Substitutions in an antibody Fv designed against a bacterial phosphatase domain protein

The target was a bacterial protein containing a phosphotyrosine protein phosphatase I domain, and the sequence used may represent just one domain. The site spanned helices, strands and loops, with several arginines and lysines among small hydrophobic patches.

Target sequence: MKVLFVCTANKLRSPTAEDVFKDYPGVKAVSAGTDAEAPRPLTKELVASADLIFAMEPHHRDRIRKKYKQRPADARIITLHIPDEYERGDPALVALLKEKVEPRLVGSSTIP

Starting Fv: VH: QITLKESGPTLVKPTQTLTLTCTFSGFSLNIDGIGVSWIRQPPGKALEWLASISSDDAKVYNPSLKSRLTVTKDTSKNQVVLTMTNMDPVDTATYYCARETSRGLDYWGQGTLVTVSS VL: DIQMTQSPSSLSTSVGDRVTITCRASQDISKYLAWYQQKPGKAPKLLIYDATKLQSGVASRFSGSGSGTDFTFTISSLQPEDVATYFCQQYNVDPLTFGQGTKLEIK

Computed backbone of the complex, before any changes:
Amino acid sequence: MKVLFVCTANKLRSPTAEDVFKDYPGVKAVSAGTDAEAPRPLTKELVASADLIFAMEPHHRDRIRKKYKQRPADARIITLHIPDEYERGDPALVALLKEKVEPRLVGSSTIP
Amino acid sequence: QITLKESGPTLVKPTQTLTLTCTFSGFSLNIDGIGVSWIRQPPGKALEWLASISSDDAKVYNPSLKSRLTVTKDTSKNQVVLTMTNMDPVDTATYYCARETSRGLDYWGQGTLVTVSS
Amino acid sequence: DIQMTQSPSSLSTSVGDRVTITCRASQDISKYLAWYQQKPGKAPKLLIYDATKLQSGVASRFSGSGSGTDFTFTISSLQPEDVATYFCQQYNVDPLTFGQGTKLEIK
């Protein structure tokens, strides 16, 4: 399962998510930024090959929908609503990511 | 217990606008990755997806009907509203709302039959 | 748009028999296929998601297999209450699209 995490700069939120889920069984975690200057800019190939896309904020999801014709159905592009107020690896951010993301990664019927 | 229920007129005249309300309970559209979809089924025919709206207000429409459809939500009332303009007898169908997740349409309302006739 | 084609259109078989229904997608949809059961006058009920995964509360005699373009739905031992129309549906890309359905009857 390829999981793509998207924020603007790809420096804080999305790399933290990649680090948290890097070793999650059956998951290949990747992060990207909507900014052209990001360490890993978002690409057509990253979007098209993703099984799930987690956007940190609605404007990241909107950018994906506007720019990438070949993309997952909207229900597989999930907005986490995680604001740009965390440092990379912040324990509060790590806890929030686990809470919001893990229920979507298992084949369980526990979606609330 | 998750439930959804469609409400609105059961008889509409050609050219009129149909407005249907989906009222749901047991979940909230405040939950990331949850949405509500509208699907219709003409008598004895296949299901046709019409539109979806997500918790973060993303809207997606069936391209063949996009000019006629509007979907909105009121999260505080647990409601989603579908509007379909310029109704025609071929639009006679049972209309369903359903909860949408990344795993498909897991809970459906009972449906409401809408007949379009003069 | 991805067209979903089911086979057969209808099927009549005996209680206890194994039932197999196929669904073909016009393009690769990965595993993003669901199977629904619809009894006369009722809403569809989700049985299988992600091609192979059983929805909570669904009997274990129902199963799904396949990936890409060719998918199979199986009832291991047909029960009287399984008389219904069965639909596949893809959710890999928008617009979401359904198969035309397979009507299952008991001889």

All structures and outcomes here are computational predictions, and none was checked by experiment. Numbering runs sequentially along each chain rather than following an antibody scheme. Binder residues are marked heavy or light, and unmarked residues are the target's.

At the start, heavy Asp32 and heavy Asp56 formed salt bridges with Lys100 and Arg61, respectively. CDR-H3 lay against Ala75, Arg76 and Ile111, while the light chain met Asp51 and the loop from Ala73 to Arg76.

Round 1 paired heavy G33Y in CDR-H1 with light N92H in CDR-L3. The glycine had grazed Ile78, and the asparagine had hydrogen-bonded to Ala73 and Arg76. The pair ranked lower than the start. Light His92 kept those bonds and heavy Tyr33 packed against Ile78, Arg104 and Ile111, but heavy Ser102 came off Arg76. The added bulk may have disturbed CDR-H3, though neither substitution was tried alone.

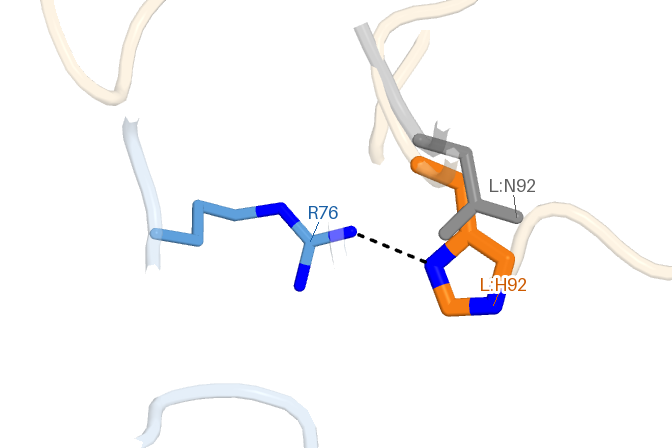
Light N92H is shown beside Arg76, with the old side chain gray, the new one orange and the target blue. These views use one predicted model apiece and draw its polar contacts as dashes; the description keeps to bonds found in a majority of the models.

Round 2 combined heavy I31T, A58G and R103I with light V93I. The old heavy residues had rested on Pro112, Arg61 and Ile111, respectively, the arginine also bonding to the Ser108 backbone, while the valine had brushed Arg71 and Ala73. This variant ranked below the start. Heavy Ile103 settled against Gly107 and Ser108, and light Ile93 stayed peripheral. The smaller heavy Thr31 and heavy Gly58 gave up their packing, a plausible cost.

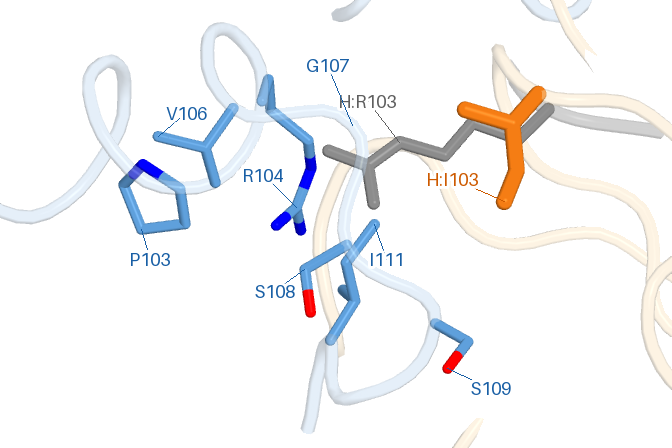
Heavy R103I is shown with target Gly107, Ser108 and Ile111.

Round 3 made heavy I31L, D56H and R103V together with light D94K. Heavy Ile31 had contacted Pro112, heavy Asp56 Arg61 and Thr79, heavy Arg103 Ser108 and Ile111, and light Asp94 Ala73 and Asp74. The result ranked far lower than the start, and the Fv could not be placed reliably. Removing acids opposite so basic a site may have contributed.

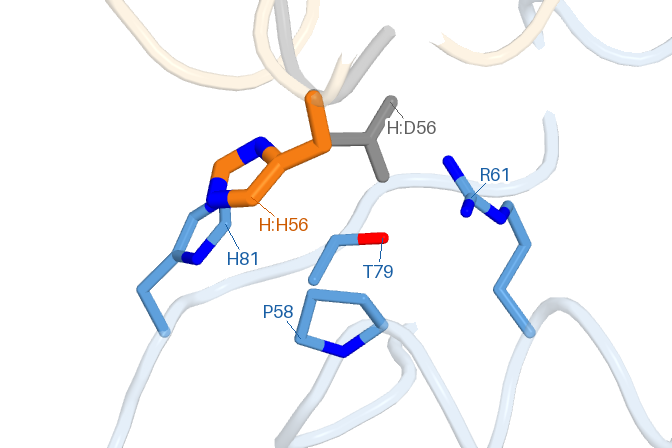
Heavy D56H, overlaid on the earlier pose, is shown near target Arg61 and Thr79.

Round 4 tried heavy I34E, at a CDR-H1 position on the fringe of Ile111 and Pro112. It ranked lower than the start. The glutamate only just reached Arg104, and heavy Arg103 lost its bond to the Ser108 backbone. The isoleucine probably supported the neighboring loops in a way a charged side chain could not.

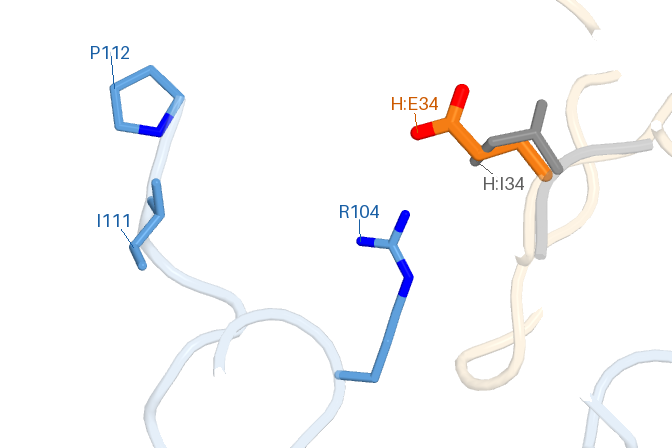
Heavy I34E is shown with target Arg104, Ile111 and Pro112.

In round 5, light Y32F removed the hydroxyl from a CDR-L1 tyrosine that had hydrogen-bonded to Asp51 and packed against Asp51 and Arg76. The variant ranked higher and became the current lead. Phenylalanine kept the packing without the bond, so the hydroxyl may not have repaid the cost of shedding its water.

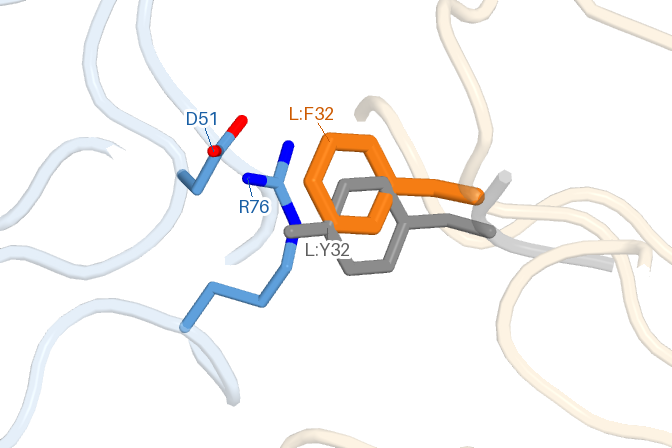
Light Y32F is shown with target Asp51 and Arg76.

Round 6 brought light S56V in CDR-L2 and light L96Y in CDR-L3. The serine had made no lasting contact, and the leucine had skimmed Ala73. Together they ranked far below the current lead. Light Val56 remained unengaged, while light Tyr96 grazed Lys67, outside the original site. That suggests the Fv had shifted, perhaps because the ring did not fit.

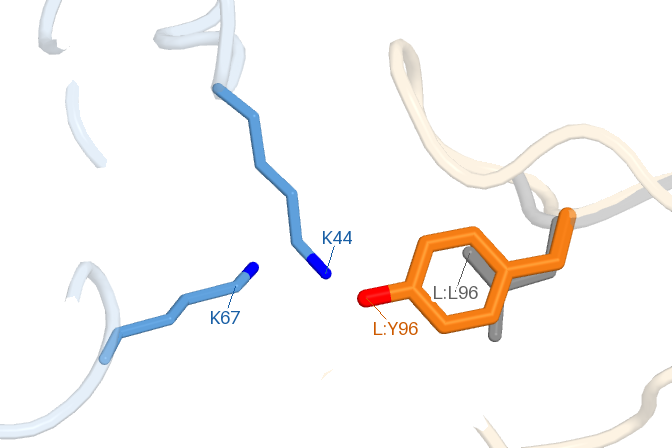
Light L96Y is shown near target Lys44 and Lys67, with the old binder overlaid on the new pose.

Round 7 tested light D94G alone. This CDR-L3 aspartate had packed against Ala73 and bonded to the Asp74 backbone, despite lying near that residue's negative charge. The design ranked far lower, with no dependable placement on the target. Glycine offers no side chain and loosens a loop, and those losses presumably outweighed any relief from repulsion.

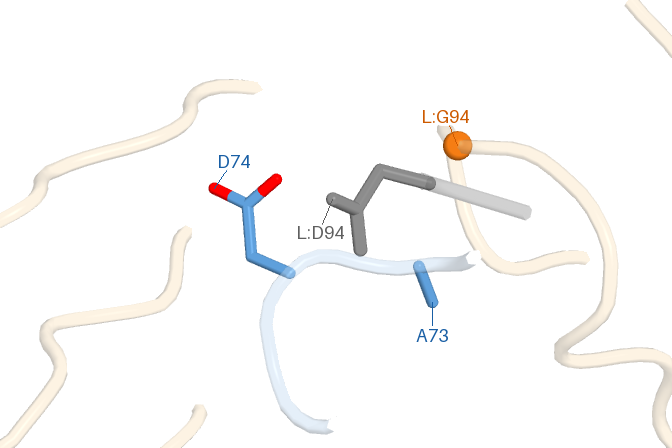
Light D94G is shown with target Ala73 and Asp74.

Round 8 combined heavy S54M and R103I with light F32H and V93T. Heavy Ser54 had been marginal at Arg61, as had light Val93 at Arg71 and Ala73. Heavy Arg103 had touched Ile111 and bonded to the Leu105 and Ser108 backbones, and light Phe32 had lain against Asp51 and Arg76. The set ranked higher and was carried forward whole. Heavy Met54 now reached Ala75, heavy Ile103 packed against Ser108 and Ile111, and light His32 added hydrogen bonds to Asp51 and Arg76 while keeping its packing. Light Thr93 stayed marginal, but light Tyr49 in the framework joined in at Gly107 and Ser108. Better nonpolar coverage likely helped, although no one substitution can be credited, and heavy R103I had also been part of the lower-ranked round 2.

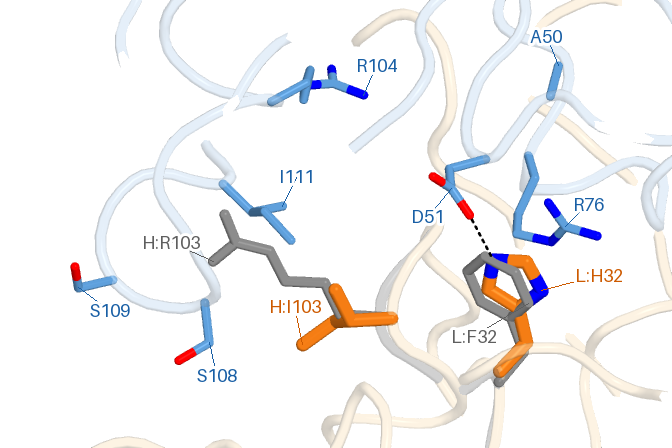
Heavy R103I and light F32H are shown with target Asp51, Arg76, Ser108 and Ile111.

Round 9 added a methyl group through heavy S102T, where the CDR-H3 serine had rested on Arg76. This ranked lower than the current lead. Threonine also reached Leu52, and heavy Asp32 gained a bond to His81, but light Tyr49 lost its packing against Ser108. A branched side chain may have nudged the nearby interface out of place.

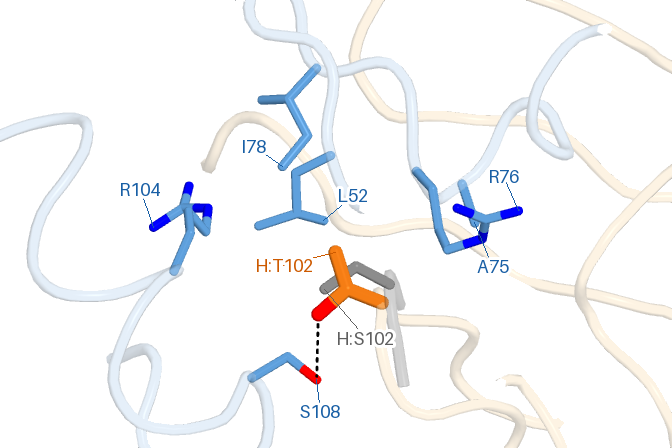
Heavy S102T is shown with target Leu52, Arg76 and Ser108.

Round 10 made heavy K59Q and I103L with light Y91D and D94H. Heavy Lys59 had bonded through its backbone to Arg65, and heavy Ile103 had touched Ser108 and Ile111. Light Tyr91 had engaged Arg76, and light Asp94 Ala73 and Asp74. The combination ranked lower. Heavy Leu103 and light His94 still packed against the target, but heavy Gln59 disengaged and light Asp91 kept only a backbone bond. The Lys100 salt bridge and the bonds to Thr79 and Asp74 disappeared, losses that new links to His81 and Arg65 apparently did not offset.

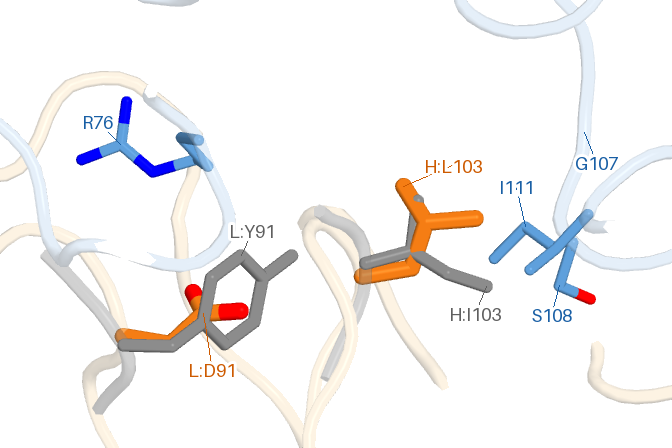
Heavy I103L and light Y91D are shown with target Arg76, Ser108 and Ile111.

Round 11 introduced light H32W and D94M, replacing the histidine bonded to Asp51 and Arg76 and the aspartate bonded to the Asp74 backbone. The ranking fell sharply. Tryptophan kept its packing but bonded only to Asp51, and methionine merely leaned on Ala73. The heavy chain lost polar links to Lys100 and Thr79 while gaining others, so the larger side chains may have tilted the Fv.

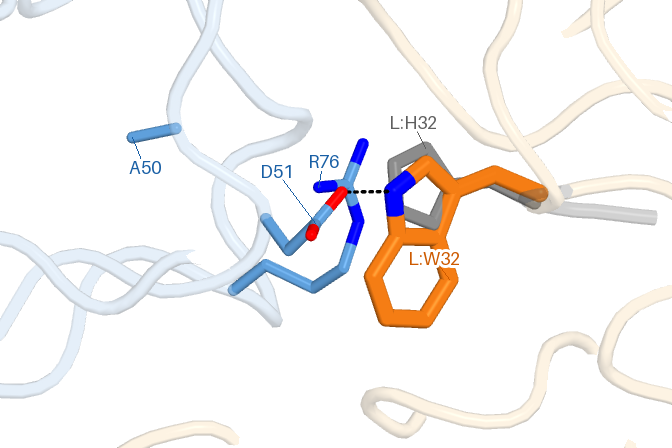
Light H32W is shown with target Asp51 and Arg76.

Round 12 installed arginines through heavy D32R and light Y91R. The aspartate had paired with Lys100 and contacted Thr79, Leu80 and Arg104, while the tyrosine had lain against Arg76. This design ranked much lower than the current lead. Heavy Arg32 reached Leu80 and His81 but put positive charge beside Lys100, and light Arg91 retained only a backbone bond to Arg76. Heavy chain contacts with Ile111 and Pro112 were also lost. Charge repulsion was a likely cause.

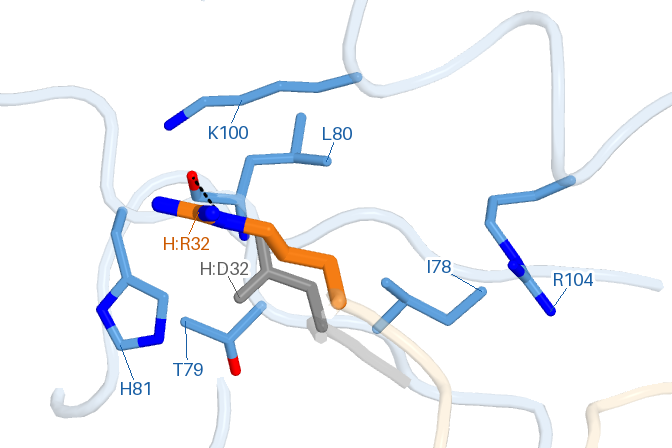
Heavy D32R is shown with target Leu80, His81 and Lys100.

Round 13 paired heavy D56N with light Y49I. The CDR-H2 aspartate had held Arg61 and Thr79, and the tyrosine had covered Gly107 and Ser108. The pair ranked far lower, and its position on the target was too uncertain to assign contacts. Asparagine cannot form the salt bridge and isoleucine lacks tyrosine's reach and hydroxyl, so either could have been responsible.

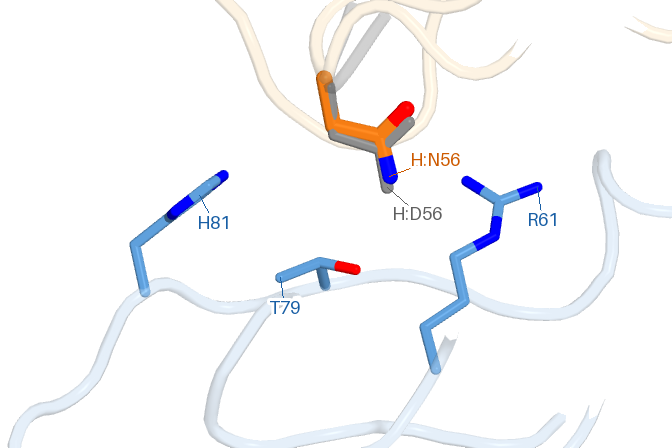
Heavy D56N, overlaid on the earlier pose, is shown with target Arg61, Thr79 and His81.

Round 14 tried heavy S102I, again replacing the serine against Arg76. It ranked below the current lead. Isoleucine kept that contact and heavy Asp32 gained a bond to His81, while light Tyr49 slipped off Gly107. As with threonine, extra bulk here seemed to cost light chain packing.

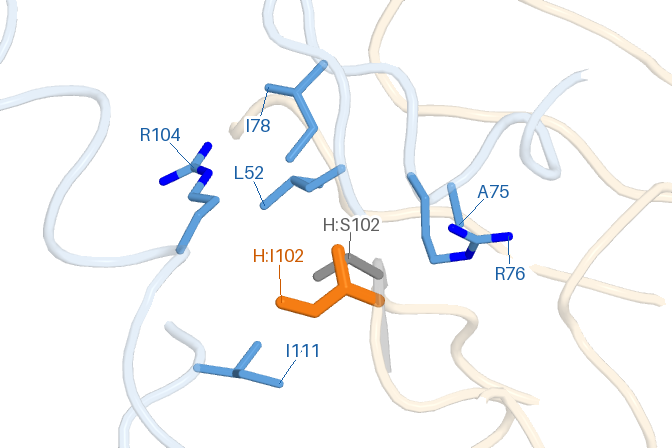
Heavy S102I is shown with target Leu52, Arg76 and Ile111.

Round 15 made heavy V60S in CDR-H2 and heavy E100I in CDR-H3. The valine had by then only brushed Asp74, and the glutamate had rested on Ala75. The variant ranked higher and took over as the current lead. Heavy Ile100 stayed on Ala75 and heavy Ser60 was peripheral. Heavy Met54 gained packing against Asp74 and heavy Ala58 against Arg65, though heavy Ser102 eased off Arg76. A nonpolar partner probably suited the methyl group of Ala75 better than a carboxylate did, but the substitutions were not separated.

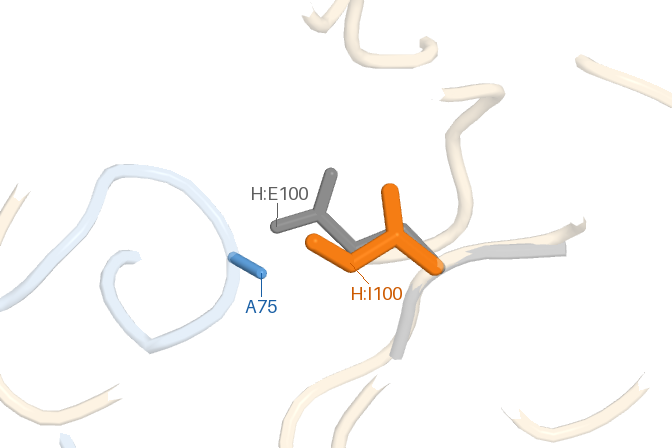
Heavy E100I is shown with target Ala75.

Round 16 combined heavy S60L and S102I with light H32Y and D94N. Both serines had made only glancing contacts, the histidine had engaged Asp51 and Arg76, and the aspartate Ala73 and Asp74. The set ranked far lower. Heavy Leu60 packed against Asp74 and heavy Ile102 against Leu52, Arg76 and Ile111, while light Tyr32 bonded to Asp51 and light Asn94 to Asp74. However, heavy Asp32 lost its Lys100 salt bridge, and heavy Asp56 its hydrogen bonds to Arg61 and Thr79. The added contacts seem to have displaced more valuable ones.

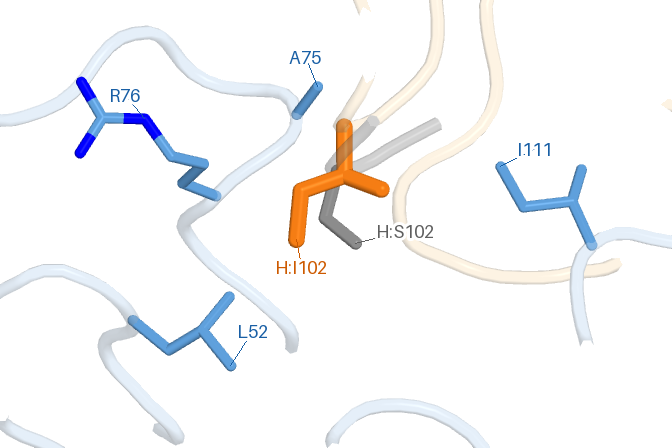
Heavy S102I is shown among target Leu52, Ala75, Arg76 and Ile111.

Round 17 joined heavy D32H to light S30Y, H32W and T93M. Heavy Asp32 had held Lys100 and Arg104, and light His32 Asp51 and Arg76. Light Ser30 had grazed Asp51, and light Thr93 Arg71 and Ala73. The variant ranked far below the current lead. Heavy His32 reduced the Lys100 salt bridge to a hydrogen bond, and light Trp32 made no bond to Asp51. New packing by light Tyr30 on Asp51 and light Met93 on Gln70 apparently could not make up for this or for packing lost at Arg65 and Arg76.

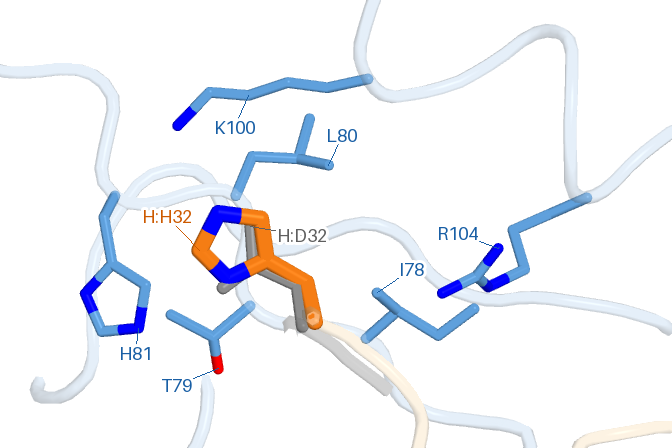
Heavy D32H is shown with target His81, Lys100 and Arg104.

The best design was the one from round 15, which ranked far higher than the start and had a confidently predicted interface. It carried heavy S54M, V60S, E100I and R103I with light Y32H and V93T.

Final Fv: VH: QITLKESGPTLVKPTQTLTLTCTFSGFSLNIDGIGVSWIRQPPGKALEWLASIMSDDAKSYNPSLKSRLTVTKDTSKNQVVLTMTNMDPVDTATYYCARITSIGLDYWGQGTLVTVSS VL: DIQMTQSPSSLSTSVGDRVTITCRASQDISKHLAWYQQKPGKAPKLLIYDATKLQSGVASRFSGSGSGTDFTFTISSLQPEDVATYFCQQYNTDPLTFGQGTKLEIK

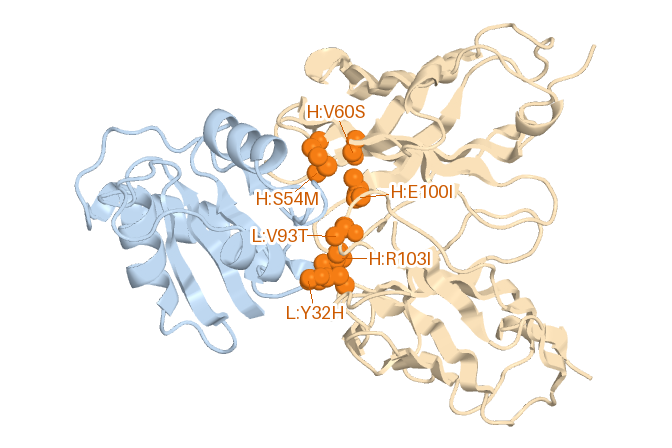
The final complex is shown with the target pale blue, the binder pale orange and side chains that differ from the start as orange spheres.

Against this target, the predictions favored aspartates at heavy 32 and heavy 56, facing Lys100 and Arg61, although these were only ever replaced alongside other residues. They also favored light Asp94 at the Asp74 backbone despite the like charge, since every design without it ranked lower. Around these anchors, the preferred combination put nonpolar heavy Met54 and heavy Ile100 on Ala75, with heavy Ile103 and light Tyr49 along the stretch from Gly107 to Ile111. Light Tyr91 and light Asn92 held Arg76, beside a modest ring, histidine or phenylalanine, at light 32.

The predictions argued against branched residues at heavy 102, glutamate at heavy 34 and glycine at light 94. Less directly, they disfavored tryptophan at light 32, tyrosine at light 96 and positive charge facing Lys100 or Arg76. Extra packing was favored only when the salt bridges to Lys100 and Arg61 survived it.